Student: The target is Mini-ribonuclease 3 from Bacillota, with this sequence: MDKKAVKQLSGLTLAYLGDAAWEIQVRTHLVASGLTRPHDLHERATHFVSAKAQAKLVKHLLDSQLLTEAEVGIFKRGRNSQSHSSAKNADIHSYRLATGLEALMGYLYLVDSDRFQTLTQASFAYLEEDKDES

The starting nanobody is: QLQLVESGGGLVQAGGSMRLSCAASGTISKYVMGWHRQAPGKQRELVAPIYVELSPYDDSVKGRFTISRDNTKNTVYLQMNSLKVEDTAVYYCAAVSLRDAGSSGEYAYWGQGTQVTVSS

Predicted starting complex, target first:
Amino acid sequence: MDKKAVKQLSGLTLAYLGDAAWEIQVRTHLVASGLTRPHDLHERATHFVSAKAQAKLVKHLLDSQLLTEAEVGIFKRGRNSQSHSSAKNADIHSYRLATGLEALMGYLYLVDSDRFQTLTQASFAYLEEDKDES
Amino acid sequence: QLQLVESGGGLVQAGGSMRLSCAASGTISKYVMGWHRQAPGKQRELVAPIYVELSPYDDSVKGRFTISRDNTKNTVYLQMNSLKVEDTAVYYCAAVSLRDAGSSGEYAYWGQGTQVTVSS
Repeated sequence: MDKKAVKQLSGLTLAYLGDAAWEIQVRTHLVASGLTRPHDLHERATHFVSAKAQAKLVKHLLDSQLLTEAEVGIFKRGRNSQSHSSAKNADIHSYRLATGLEALMGYLYLVDSDRFQTLTQASFAYLEEDKDES
Repeated sequence: QLQLVESGGGLVQAGGSMRLSCAASGTISKYVMGWHRQAPGKQRELVAPIYVELSPYDDSVKGRFTISRDNTKNTVYLQMNSLKVEDTAVYYCAAVSLRDAGSSGEYAYWGQGTQVTVSS
């Protein structure tokens, strides 16, 4: 898609795509690590795709200033998007942060494949380290 | 307890190039590493962080400076090209682990700094 057209997409549209782009990268990462049993793949994947995991990751990226100003802008577009999900519990904050990350991932997937790969590699390094500290 | 030692600073003419090195006492692969600088009479500012291969740059140095790391040597580099008089500062290497990174984004470990002076 044209980069100018992608910049006009809503945060929710970008997050819709980013959800899928993130999922395929997680699955690729897990298969490449040597896991072959579907139960092991599924169990491990939940530690990468949950809203809580994504929220913790993106907070790290923001707090350590690891995103560019443009990338923070796209993240905020996703985070600030209105959602039809009920926010009756303490998880709304995590869902908004995760939506912001997914919007950023959807944007990069469409306009900058090298940056998308770099961000996913760094994200998985973080999530693997956090998971291993039980 | 991570110790950081900067080297490579000195005097350089405007338009010149210089490479700073930061040697760490231990494994750096799990740290956010960063170069900061403090010009005379100014507050210390982040020049470039690096985590894995994520390395956004401050606009004032974008296109001129390159941060890199060599995890096998536990060393971080700052390649500075097209130097300007306003790049004159003490340059500091810093690190923070994922567990030590708080909401403020403060770096936990700091080197002693290396002076960079750019003359016209």

Tutor: Every structure and change in binding here is predicted, with none measured.

Student: What happens with the binder mutation R99K?

Tutor: Predicted binding is about unchanged, so R99 stays. This CDR3 arginine forms a salt bridge with target E133, whereas lysine only grazes D130 and E133. A new salt bridge from binder K30 to target E129 may compensate.

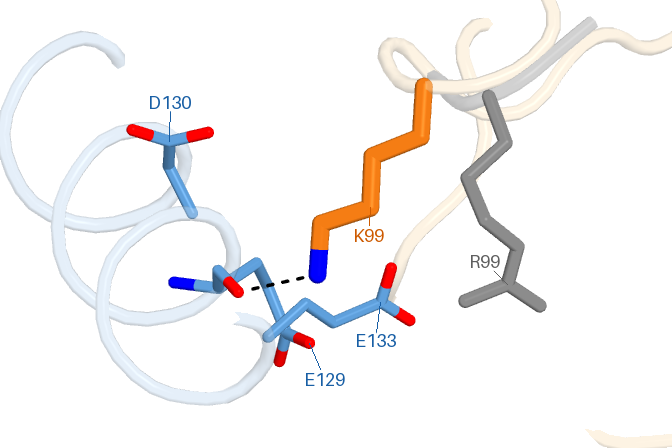
R99K near target E129, D130 and E133, with the old side chain gray, the new one orange and target residues blue. Only one of the repeated predictions is pictured each time, with dashes for its possible hydrogen bonds; the text counts only contacts that most of the models share.

Student: And L98S, next door?

Tutor: This candidate is expected to be a much stronger binder and becomes the parent sequence. Leucine rests against target H60 and Y126, while serine hydrogen-bonds to E129. Binder Y51 also gains contact with target H60, and binder S55 a backbone hydrogen bond to target R115, although binder P56 leaves target L67. The smaller side chain may let CDR2 settle differently.

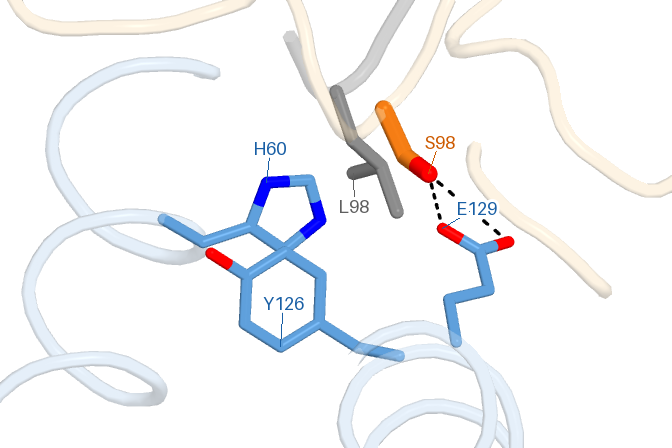
L98S with target H60, Y126 and E129.

Student: What about V32I in CDR1?

Tutor: It is computed to be strongly unfavorable. Valine sits against target S64, while isoleucine only brushes H60, S64 and L66. The contacts just gained by binder Y51 and S55 disappear, suggesting that one extra carbon disturbs the fit.

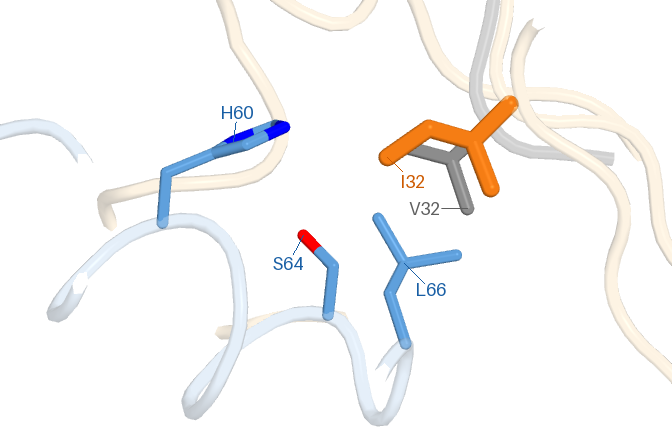
V32I with target H60, S64 and L66.

Student: How does L54Q fare in CDR2?

Tutor: A much weaker binder is expected. Leucine nestles among target L66, T118, L119 and A122, and with glutamine no reliable pose emerges. A polar amide probably suits this largely hydrophobic patch poorly.

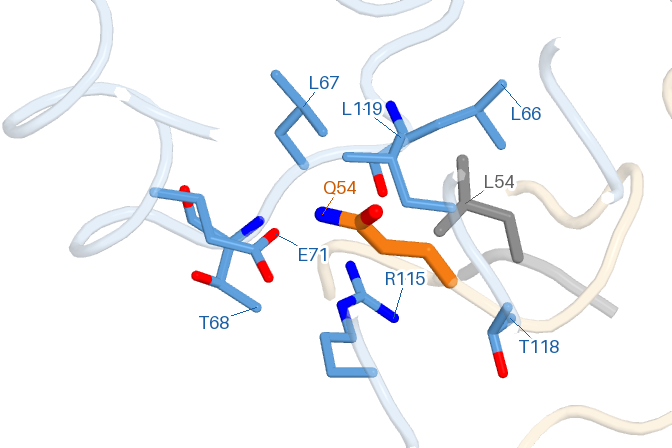
L54Q overlaid on the parent's pose, with target L66, T118 and L119.

Student: And Y57W?

Tutor: That is computed to be highly unfavorable. This CDR2 tyrosine only skims target T68 and R115, yet the tryptophan candidate cannot be placed with confidence. Such light contacts do not explain the loss.

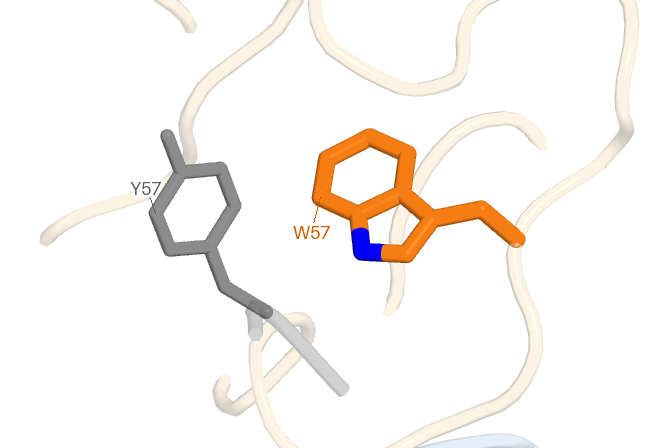
Y57W overlaid on the parent's pose.

Student: What does P56Y do?

Tutor: It is expected to give a weaker binder. Proline lies against target L66; tyrosine adds L67, T68 and a hydrogen bond to the Q65 backbone. Despite further gains nearby, binder S98 loses its hydrogen bond to target E129, so accommodating the ring may carry a cost in CDR3.

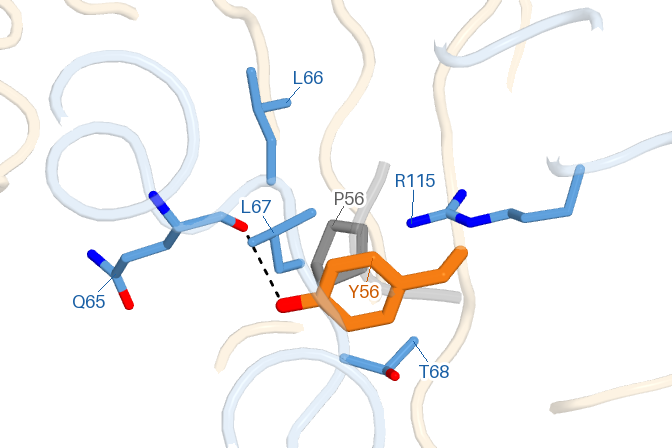
P56Y with target Q65, L66, L67 and T68.

Student: How about Y51N?

Tutor: The computed effect is very unfavorable. This CDR2 tyrosine touches target H60, L66, A122 and Y126, and hydrogen-bonds to the Y126 backbone. Asparagine is probably too short to span that surface, and no dependable pose results.

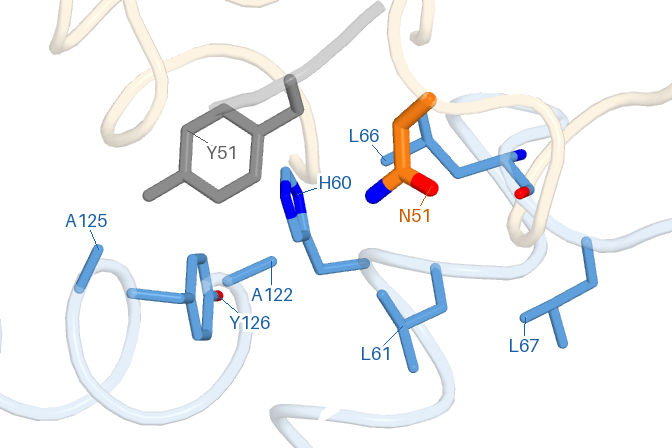
Y51N overlaid on the parent's pose, with target H60, L66, A122 and Y126.

Student: And E53Y, in the same loop?

Tutor: This candidate is expected to be a far weaker binder. Glutamate hardly meets target T118, but tyrosine leaves the pose uncertain. The contacts offer no clear reason, though a bulky ring might crowd the loop.

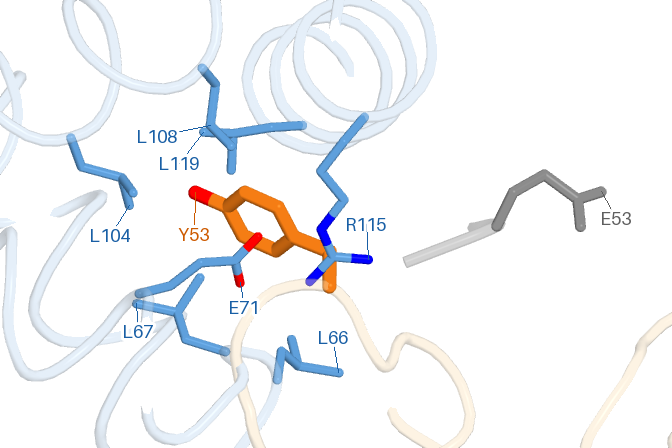
E53Y overlaid on the parent's pose, with target L66, R115 and L119.

Student: What comes of S55H?

Tutor: It is computed to be about neutral, so serine stays. Both residues make the backbone hydrogen bond to target R115, and added contact between binder S98 and target Y126 brings no clear benefit.

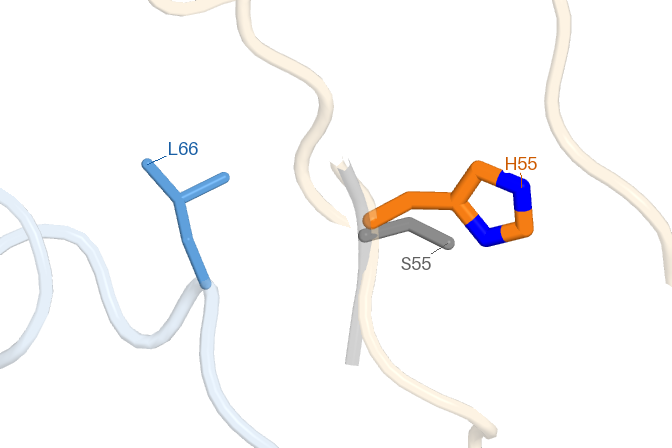
S55H with target L66.

Student: And S103P in CDR3?

Tutor: A stronger binder is expected, and the mutation joins the parent sequence. Serine has no consistent partner, whereas proline leans on target D63. Its ring may also stiffen the loop in a useful shape.

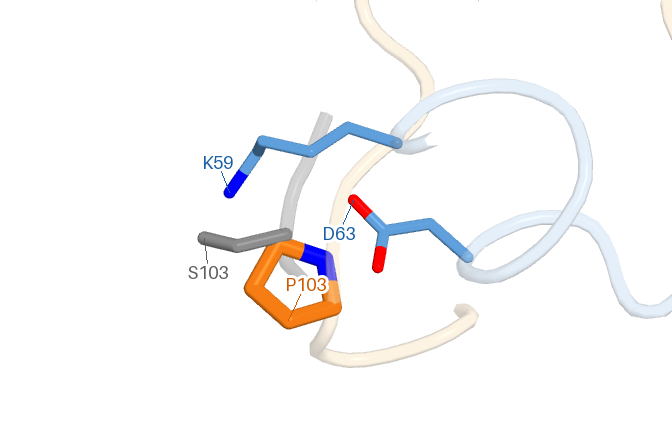
S103P with target K59 and D63.

Student: What about Y51I?

Tutor: It is computed to be strongly unfavorable. In this parent, tyrosine keeps its earlier contacts and also hydrogen-bonds to target E129. Isoleucine yields no trustworthy pose, suggesting that hydrophobicity alone cannot replace the ring and its hydroxyl.

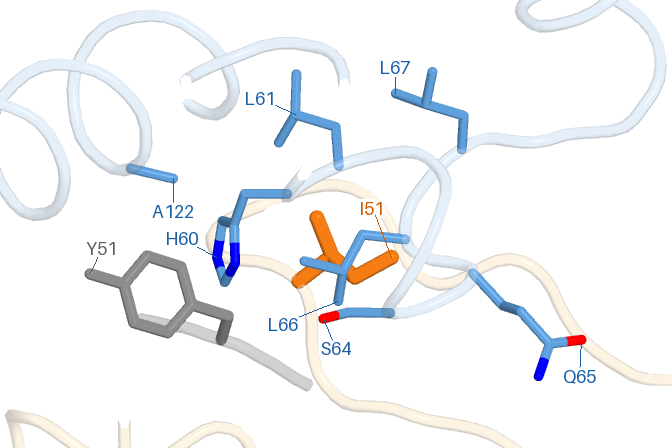
Y51I overlaid on the parent's pose, with target H60, L66 and A122.

Student: How does S55A compare?

Tutor: It is expected to be a weaker binder. The backbone hydrogen bond to target R115 fades to a glancing contact, and binder P103 leaves target D63, although framework L46 reaches target Q65. A polar side chain may help position the backbone here.

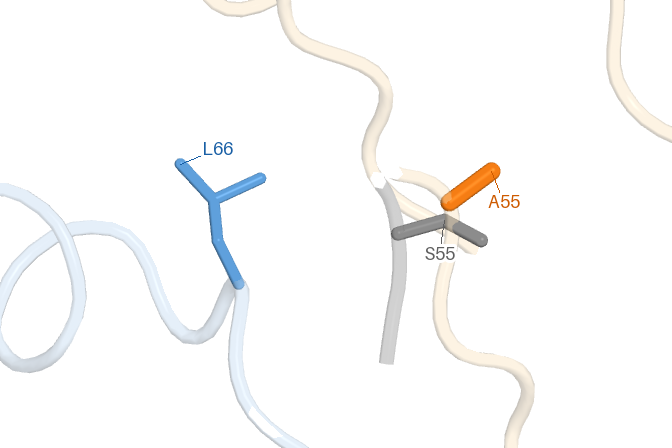
S55A with target L66.

Student: And the charge reversal D58R?

Tutor: The mutation is computed to be very unfavorable. This CDR2 aspartate lies near the like-charged target D112, but arginine finds no steady partner and the pose shifts. Binder S98 and R99 gain bonds to target H60 and E129, while binder S55 and P103 lose target R115 and D63. The rearrangement seems to outweigh any relief of repulsion.

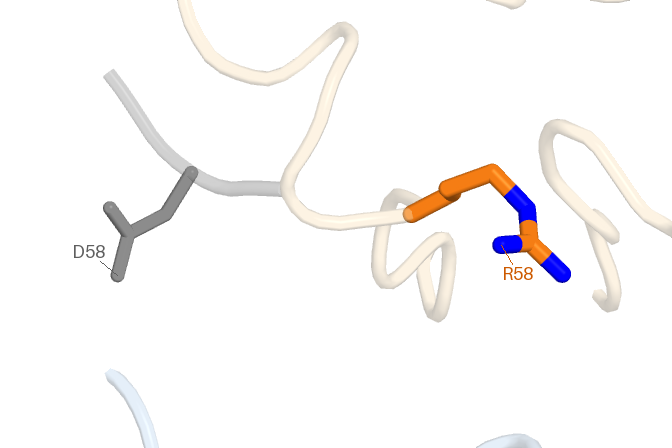
D58R, with the parent binder overlaid on the new pose.

Student: What happens with P56N?

Tutor: It is computed to be favorable and enters the parent sequence. Asparagine keeps proline's contact with target L66, adds T68, and hydrogen-bonds to the backbones of Q65 and L67. Binder L46 and L54 gain contacts with target Q65 and R115, though binder D59 nears the like-charged target E69. Unlike tyrosine, this compact amide appears to bond with the target loop without disturbing binder S98.

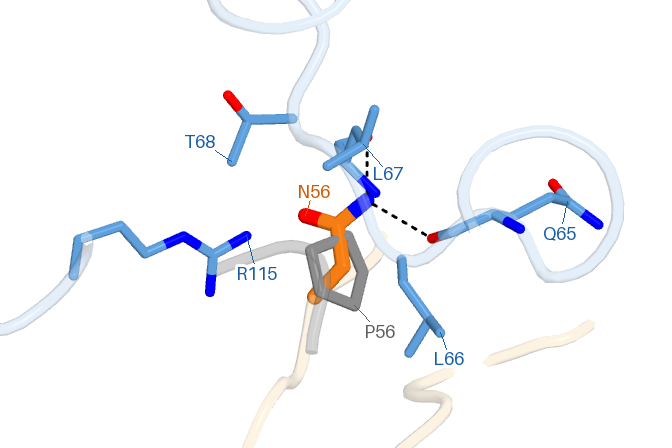
P56N with target Q65, L66, L67 and T68.

Student: And S55T?

Tutor: Expected binding is much the same, so serine remains. Threonine preserves the backbone hydrogen bond to target R115, and a new contact between binder R99 and target D130 makes little apparent difference.

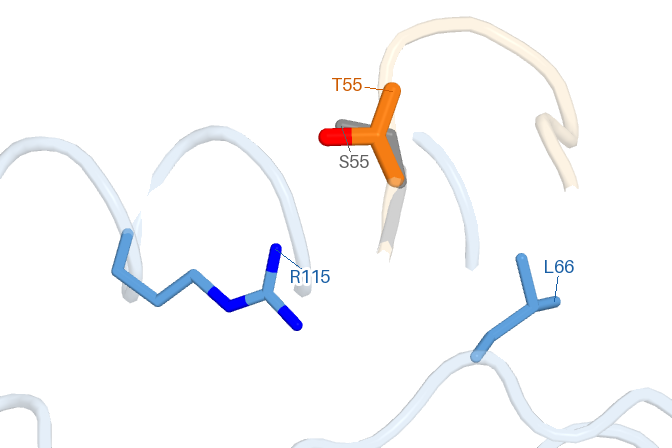
S55T with target L66 and R115.

Student: Which candidate is best overall?

Tutor: L98S/S103P/P56N, which is expected to be a much stronger binder than the start and has a confidently modelled interface: QLQLVESGGGLVQAGGSMRLSCAASGTISKYVMGWHRQAPGKQRELVAPIYVELSNYDDSVKGRFTISRDNTKNTVYLQMNSLKVEDTAVYYCAAVSSRDAGPSGEYAYWGQGTQVTVSS

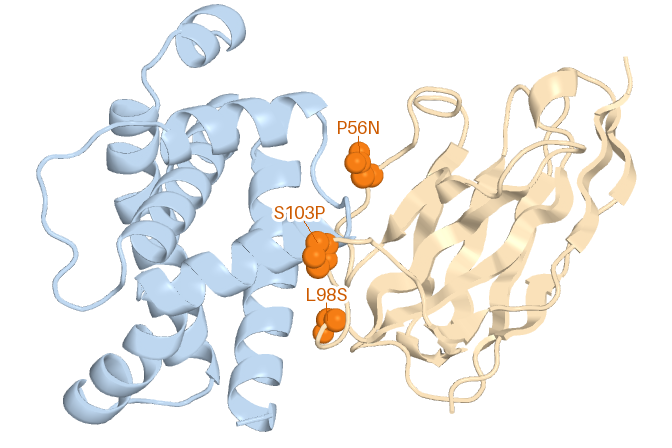
The final complex, with the target pale blue, the binder pale orange and the side chains of L98S/S103P/P56N as orange spheres.

Student: What does this target want from a binder?

Tutor: The predictions favor an interface carried by CDR2, with aromatic Y51 and hydrophobic L54 covering the target patch around L66 and A122. Beside them, binder position 56 prefers a compact amide that bonds to the target backbone. Position 55 accepts serine, threonine or histidine, each preserving the bond to target R115. In CDR3, small polar S98 reaches target E129, and proline is favored at 103, although its contact with target D63 is not evident in the final complex.

The predictions argue against swapping binder Y51 for a smaller residue, making L54 polar, trimming S55 to alanine, or putting tyrosine at 56. They also disfavor the larger residues tried at binder positions 32, 53, 57 and 58, so a side chain with little target contact is not necessarily free to change.